Side-chain swaps in a minibinder against a clostridial ribosomal-protein-alanine N-acetyltransferase

The starting design was a helical minibinder of 86 residues that laid its first helix across ribosomal-protein-alanine N-acetyltransferase from Clostridia, with further contacts from its second and fourth helices. All structures and outcomes described here are model predictions, untested by experiment.

Target sequence: MITERLEINRVTPNDKEDYFINISNDKKVLETFICNYAESLEEFDFKPYLEMENLFAIRIKGTRKLIGIILYFDNNGESCEIGYGIGSAYWNKGYATEAVAAFIEYCFSDLNLKKVYASYFTGNDSSKRVMEKCGMKYDHFVEKELEYLGEERDLTYYVIER

Starting binder sequence: MSEEQRIRRIFKTLRINLPELKVKYKDMPEEEGIDKIEEELIKLVENYGIEITPENREFIREIATLVFKAIKDPEARIEFIKLLKQ

Structure prediction before any mutation:
């Protein structure tokens, strides 16, 4: 996938350090994006991410720099849910909106789905704005949906249909 | 809430982790794959400060068995995701 400023493609072996810096070791990212924390590159088990078919790198176009990831899960042949994380150094530049819009189109065109869901921990206004800018609509709210980082989390779900 | 209810909420994140678990364990023999998944689930539960008991270990192994089926069979994966959303 190619956008105005981004390339979205498979994770490669050369992405390990950027992935660590911008996702797995970025504590600001982990506050709102469910993923495994890695304290050091030595502890970072990167190999599975190279083989995941549902996981994509978000790169600044014309560079090899991975600034984020985007993935789908719960694909049942009609719908999926998407998740994304952008390194905190790259926030507030419109990258999330640009990546999410392109990935929603991938879900419709390449995965042949009819619905794409996204969720956020309730109160995360930045994720809400991203979803709204991508044309997603409020779908439902689940109180105490799951536990993450020692806290019960309420989730708000948005959906887009084609 | 009960300890089992808390463990169920912790395990709701597994639907996000299924693709990673598939990569790690799909090619293992069934008993070995289930054992490895159980080990990961035990570590996840312990990270939340929950002590492993005979009762909750049995529950954790039941979930590990369902996860192993879900990573190998698309129909089982769909059913597992439905169970997690209950």
């Amino acid at each position: 996938m190619i956008t105005e400023r981004l390339e979205i493609n498979r994770v490669t072996p050369n992405d390990k350090e950027d992935y660590f810096i911008n996702i797995s070791n970025d504590k600001k990212v982990l506050e709102t994006f469910i993923c495994n924390y890695a304290e050091s590159l030595e502890e970072f088990d990167f190999k599975p991410y190279l083989e995941m078919e549902n996981l994509f790198a978000i790169r600044i176009k014309g560079t090899r720099k991975l600034i984020g990831i985007i993935l789908y899960f719960d694909n049942n042949g009609e719908s999926c849910e998407i998740g994304y994380g952008i390194g905190s150094a790259y926030w507030n530049k419109g990258y999330a909106t640009e990546a999410v819009a392109a990935f929603i189109e991938y879900c419709f065109s390449d995965l042949n789905l009819k619905k794409v869901y996204a969720s956020y921990f309730t109160g995360n206004d930045s994720s809400k704005r991203v979803m709204e800018k991508c044309g997603m609509k409020y779908d439902h709210f689940v109180e105490k949906e799951l536990e993450y980082l020692g806290e019960e989390r309420d989730l708000t779900y948005y959906v887009i249909e084609r | 809430m009960s300890e089992e209810q808390r463990i169920r909420r912790i395990f709701k994140t597994l639907r996000i982790n299924l693709p990673e678990l598939k990569v790690k364990y799909k090619d293992m023999p069934e008993e070995e794959g289930i054992d490895k998944i159980e080990e990961e689930l035990i570590k996840l539960v312990e990270n939340y400060g929950i002590e492993i008991t005979p009762e909750n270990r049995e529950f954790i192994r039941e979930i590990a068995t369902l996860v192993f089926k879900a990573i190998k069979d698309p129909e089982a994966r769909i059913e597992f995701i439905k169970l997690l959303k209950q």

At one end of the first helix, binder Arg6, Arg9 and Lys12 paired with target Glu147, Glu152 and Glu145, respectively. In the middle, binder Arg15 formed salt bridges with target Asp74 and Glu81, while binder Ile16 rested on target Ile34 and Phe73. The far end lay against the target helix around Pro48. Each candidate was made from, and compared with, the best design up to that point, termed the parent sequence.

The first candidate had tyrosine in place of Arg77 and lysine in place of Leu83, and was predicted to bind more tightly. Neither original residue, both in the fourth helix, had held a steady contact. Tyr77 hydrogen-bonded to target Asp74, whereas Lys83 stayed unengaged. The new bond may have contributed, although the swaps were not separated. Both were kept.

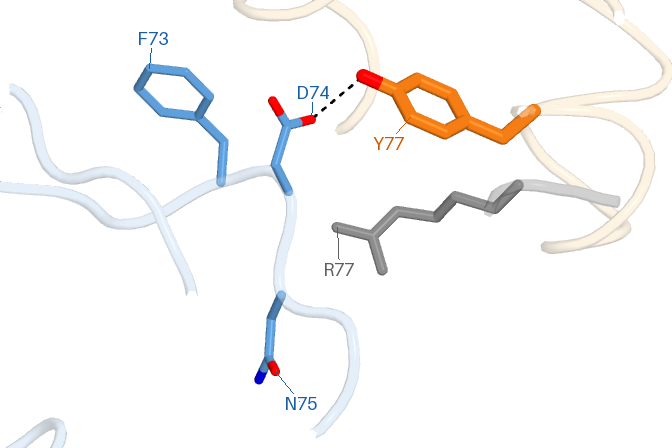
Tyrosine in place of Arg77 beside target Phe73, Asp74 and Asn75, with the old side chain gray, the new one orange and target residues blue. Each close-up shows one of several predicted models, with close polar atoms joined by dashes; only those that persist from model to model count as bonds in the text.

With alanine in place of Val23 and arginine in place of Lys85, computed binding went down. Valine had touched target Pro48, Glu51 and Met52, but alanine reached only Glu51. Arg85 gained a salt bridge to target Glu145, which perhaps did not make up for the thinner packing in this background. The parent sequence stood.

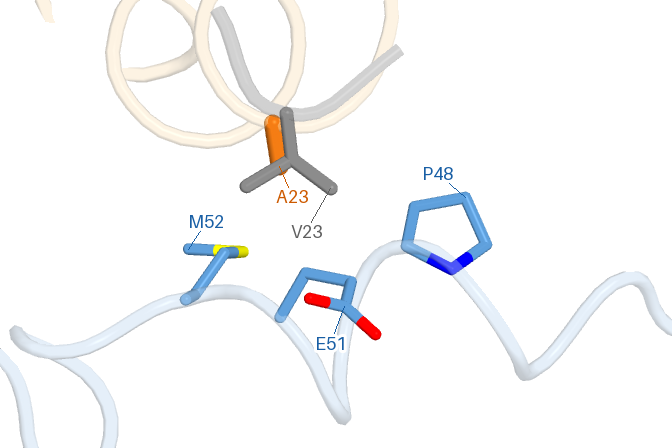
Alanine in place of Val23, with target Pro48, Glu51 and Met52.

Tyrosine in place of Asn17, again with arginine in place of Lys85, was predicted to be advantageous, and both were carried forward. Midway along the first helix, asparagine had only grazed target Asn36. The larger ring lay against target Ile34 and Cys35, and the tyrosine hydrogen-bonded to the Cys35 backbone. Arg85 had no steady partner here, so the visible change centered on position 17.

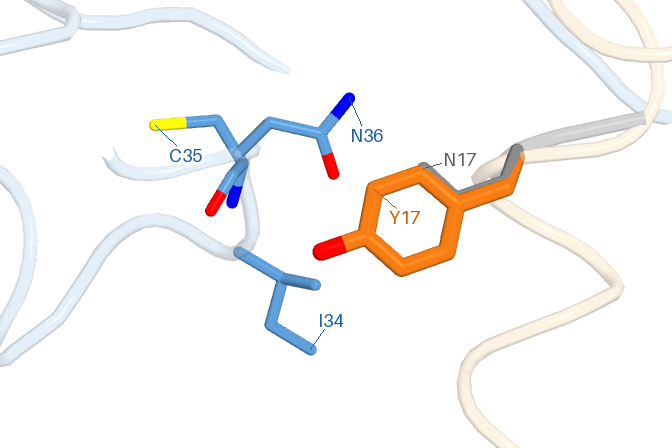
Tyrosine in place of Asn17, with target Ile34, Cys35 and Asn36.

Lysine in place of Arg15 and leucine in place of Val23 were predicted to be severely damaging and were discarded. Arginine had linked target Asp74, Glu81 and Tyr157, a network that lysine's single amine might struggle to span. However, the candidate could not be placed reliably on the target, leaving the cause uncertain.

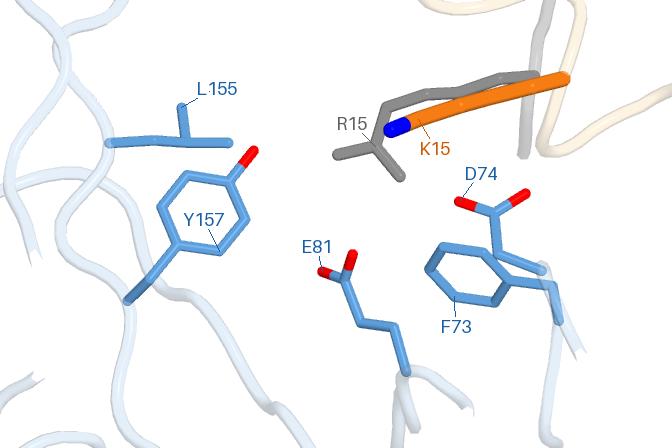
Lysine in place of Arg15, with target Phe73, Asp74, Glu81 and Tyr157.

A candidate with leucine in place of Arg9 and histidine in place of Ile10 was predicted to bind more weakly and was dropped. Leu9 retained packing but lost the salt bridge to target Glu152 and a backbone hydrogen bond with target Glu147. His10 scarcely reached Glu147, against which isoleucine had rested. Binder Arg6 and Tyr48 also lost contacts, suggesting that this end of the interface had loosened.

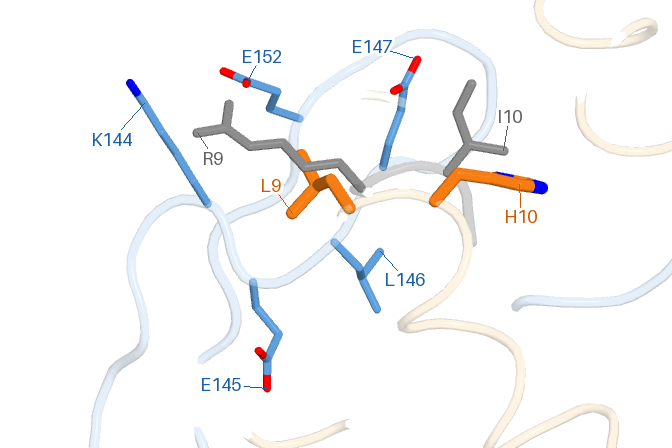
Leucine in place of Arg9 and histidine in place of Ile10, with target Leu146, Glu147 and Glu152.

Leucine in place of Ile10, with arginine in place of Lys12, was expected to hurt, and neither was kept. Arg12 preserved lysine's bonds to target Glu145. Leu10, however, hardly met target Glu147, and binder Arg6 lost its salt bridge to that residue. Isoleucine's branching near the backbone may have suited this spot better.

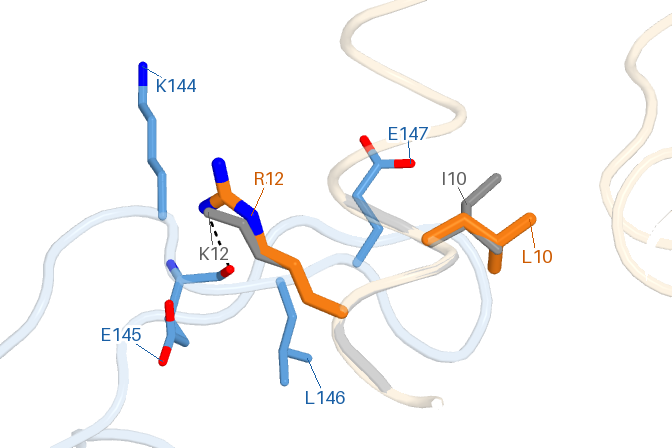
Arginine in place of Lys12 and leucine in place of Ile10, with target Glu145, Leu146 and Glu147.

The next candidate combined lysine in place of Met1, glycine in place of Pro19, leucine in place of Glu20 and alanine in place of Val23. Computed binding went up, and it became the parent sequence. Leu20 exchanged glutamate's hydrogen bond to target Asn36 for packing against target Pro48, Tyr49 and Met52, a nonpolar patch suited to leucine. Ala23 still touched target Pro48 and Glu51, while Lys1 and Gly19 made little contact. Leucine may have covered the Met52 surface vacated by valine, but no swap was isolated.

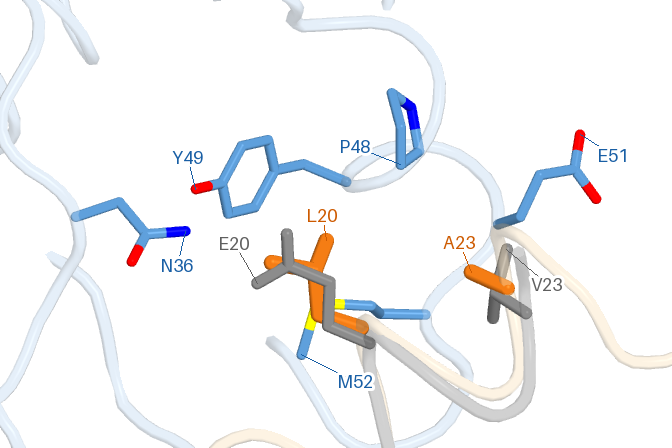
Leucine in place of Glu20 and alanine in place of Val23, with target Pro48, Tyr49, Glu51 and Met52.

Glutamate in place of Leu66 and valine in place of Ile81 were predicted to be beneficial and were retained. Position 66, in the third helix, had no stable contact before or after. Val81 settled against target Asp74, as did binder Arg15, and binder Ile78 reached target Asn76. The smaller side chain possibly allowed the fourth helix to sit closer.

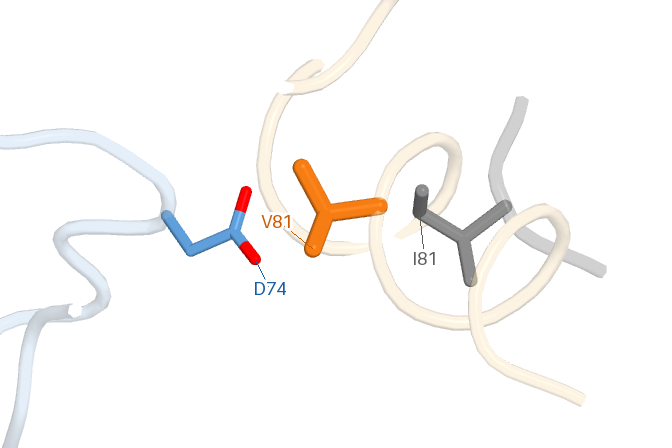
Valine in place of Ile81 beside target Asp74, with the old binder laid onto the new pose.

With histidine in place of Lys12 and arginine in place of Val81, computed binding went down sharply, leaving the parent sequence unchanged. His12 bonded to the backbone of target Glu145 but lacked lysine's salt bridge. Arg81 paired with target Asp74, while binder Arg15 lost that partner and paired with Glu145. The new arginine thus appeared to compete with an existing interaction.

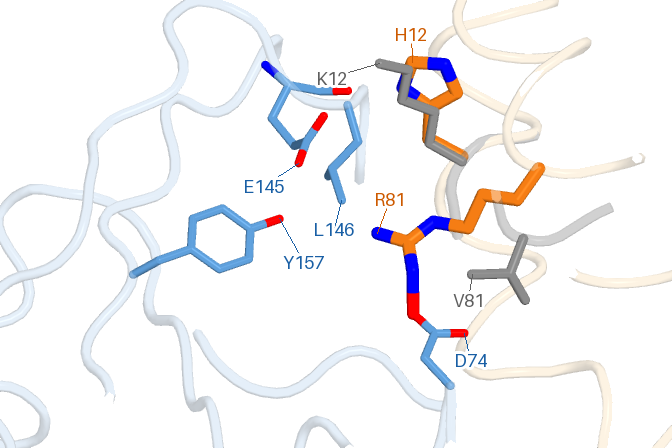
Histidine in place of Lys12 and arginine in place of Val81, with target Asp74, Glu145 and Leu146.

A candidate carrying leucine in place of Arg9 and valine in place of Ile16 was predicted to bind more tightly and was adopted. Leu9 lay against target Leu146 and Glu152 and, this time alongside binder Ile10, kept the backbone hydrogen bond with target Glu147. Binder Lys1 took over the Glu152 salt bridge, and Val16 retained contact with target Ile34 and Phe73. The earlier decline with Leu9 may therefore have reflected His10 or the different background.

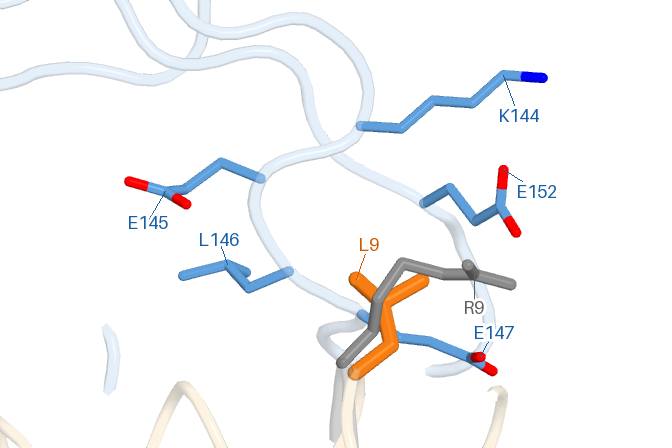
Leucine in place of Arg9, with target Leu146, Glu147 and Glu152.

Glutamine in place of Ala23 and valine in place of Ile78 were predicted to be strongly deleterious and were set aside. Gln23 touched the same target residues as alanine, whereas the shorter Val78 largely withdrew from target Asn76. Binder Lys12, Arg15 and Tyr17 also lost interactions, hinting at a shift of the first helix that could not be assigned to either swap.

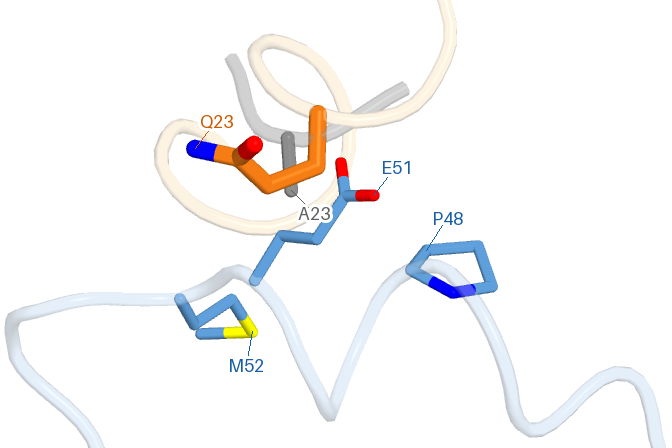
Glutamine in place of Ala23, with target Pro48, Glu51 and Met52.

Lysine in place of Ile10, together with phenylalanine in place of Leu20, was expected to hurt and was not retained. Lys10 traded packing for a salt bridge to target Glu147, but binder Arg6 lost its own, so the pairing seemed merely transferred. Phe20 covered the same target residues as leucine despite its greater size.

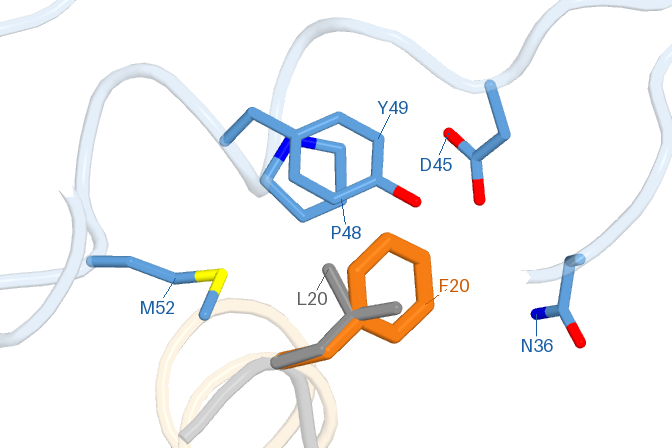
Phenylalanine in place of Leu20, with target Pro48, Tyr49 and Met52.

Another candidate had lysine in place of Arg6, isoleucine in place of Lys12, serine in place of Gly19 and methionine in place of Leu20. It was predicted to bind far more weakly and was discarded. Ser19 gained a hydrogen bond to target Asn54, but positions 6 and 12 lost their salt bridges to target Glu147 and Glu145. Of leucine's target partners, Met20 kept only Tyr49. Any of these losses could have contributed.

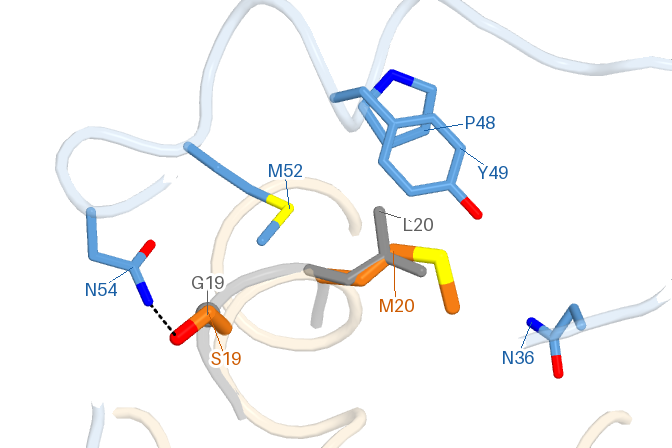
Methionine in place of Leu20 and serine in place of Gly19, with target Pro48, Tyr49, Met52 and Asn54.

Lysine in place of Arg15, histidine in place of Tyr17, asparagine in place of Ala23 and phenylalanine in place of Lys24 were together predicted to be highly damaging. None was kept. All the original residues had contacted the target, but no dependable binding arrangement emerged to show what replaced those contacts. The earlier Lys15 candidate had behaved likewise, which implicated the loss of arginine without isolating it.

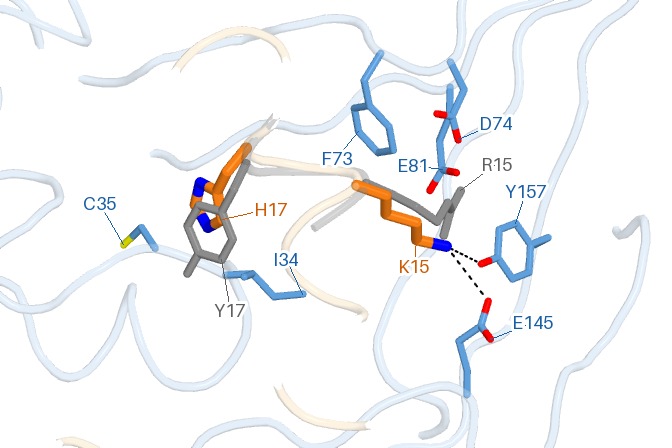
Lysine in place of Arg15 and histidine in place of Tyr17, with target Ile34, Cys35, Asp74 and Glu81.

With leucine in place of Arg6 and tryptophan in place of Val16, computed binding went down steeply, and the parent sequence stood. Leu6 could not form arginine's salt bridge to target Glu147. Trp16 extended beyond valine's partners to target Leu146 and Leu155, yet binder Thr13, Ala23 and Tyr48 lost packing. The bulky ring may have propped the surfaces apart.

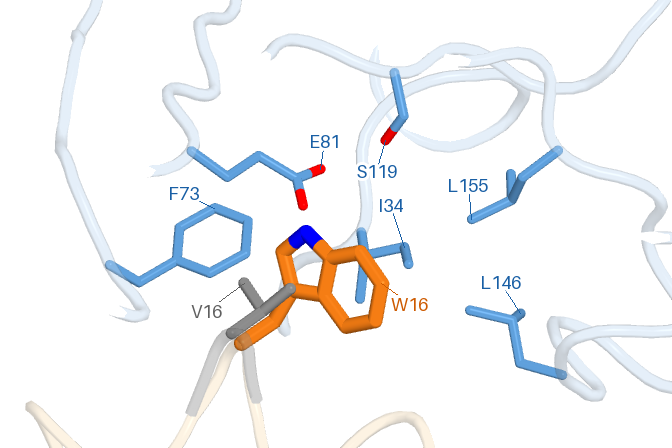
Tryptophan in place of Val16, with target Ile34, Phe73, Leu146 and Leu155.

Glutamine in place of Ile78 and leucine in place of Arg85 were expected to hurt considerably and were dropped. Gln78 only brushed target Asn76, where isoleucine had packed. Leu85 gave up the salt bridge that arginine had by then formed with target Asp74. Both losses suggested that the fourth helix had become a substantial support.

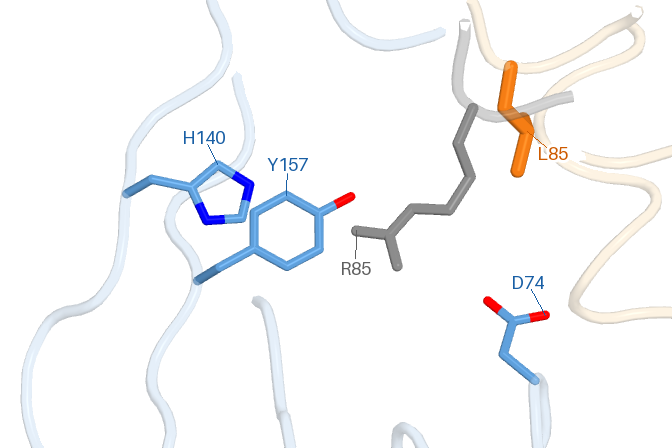
Leucine in place of Arg85, with target Asp74, His140 and Tyr157.

Tyrosine in place of both Lys12 and Val16 was predicted to be markedly deleterious and was not adopted. Tyr12 replaced the salt bridge to target Glu145 with a hydrogen bond and packing. Tyr16 added contact with target Leu146, but binder Arg15 no longer packed against target Phe73 and Asp74. Lost charge, crowding by the rings, or both could have been responsible.

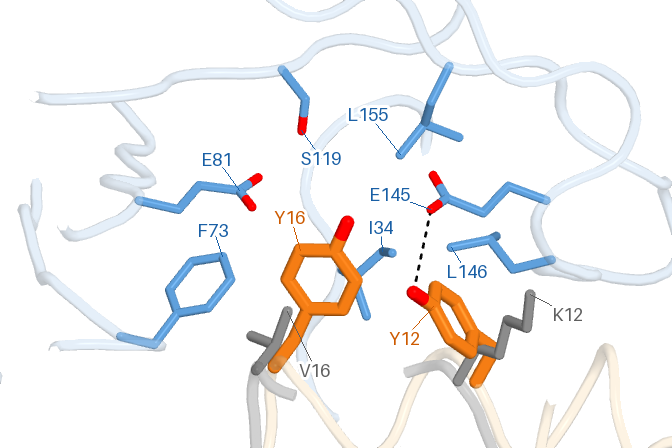
Tyrosine in place of Val16 and Lys12, with target Ile34, Phe73, Glu145 and Leu146.

A candidate with valine in place of Ile10 and glutamate in place of Leu20 was predicted to bind more weakly and was set aside. Val10 still rested on target Glu147. Glu20 retained target Tyr49 but lost Pro48 and Met52, consistent with a carboxylate being poorly matched to that nonpolar patch.

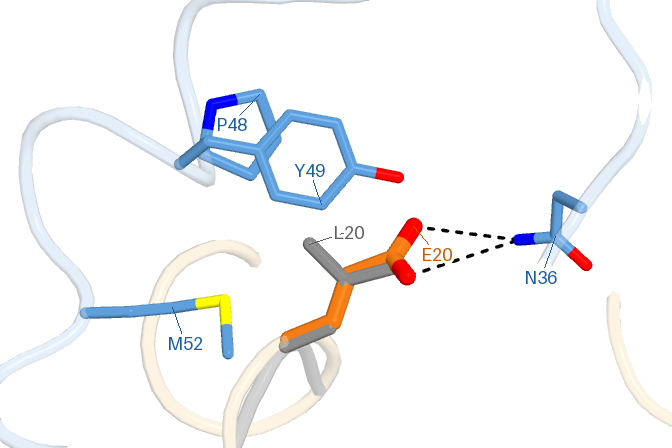
Glutamate in place of Leu20, with target Pro48, Tyr49 and Met52.

The best design overall was the candidate that introduced Leu9 and Val16. It also inherited Lys1, Tyr17, Gly19, Leu20, Ala23, Glu66, Tyr77, Val81, Lys83 and Arg85. Its interface was modelled with confidence, and it was predicted to bind far more tightly than the starting design.

Final binder sequence: KSEEQRIRLIFKTLRVYLGLLKAKYKDMPEEEGIDKIEEELIKLVENYGIEITPENREFIREIATEVFKAIKDPEAYIEFVKKLRQ

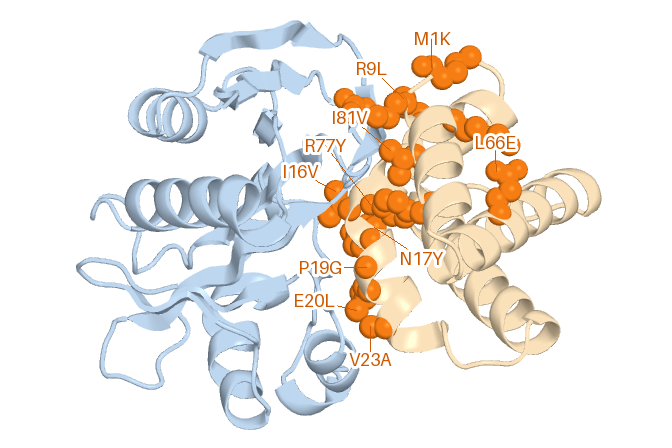
The final complex, with the target pale blue, the binder pale orange and side chains that differ from the start as orange spheres.

Because swaps always came in groups, preferences at single positions remained inferences. The predictions favored positive binder residues facing the target's acids: Arg15 at Asp74 and Glu81, Lys12 at Glu145, Arg6 at Glu147 and Arg85 at Asp74. Between these they favored modest aliphatic side chains, with Leu9 and Ile10 along target Leu146 and Glu147, Val16 on target Ile34 and Phe73, and Leu20 beside a small Ala23 on the target patch around Pro48 and Met52. Binder tyrosines at 17, 48 and 77 combined packing with hydrogen bonds to the target backbone, while binder Ile78 and Val81 seated the fourth helix. The predictions disfavored binders with lysine at 15, large rings at 16, glutamate at 20, replacements for Ile10 or Ile78, lost charge at 6, 12 or 85, or added positive residues competing for an acid that was already paired.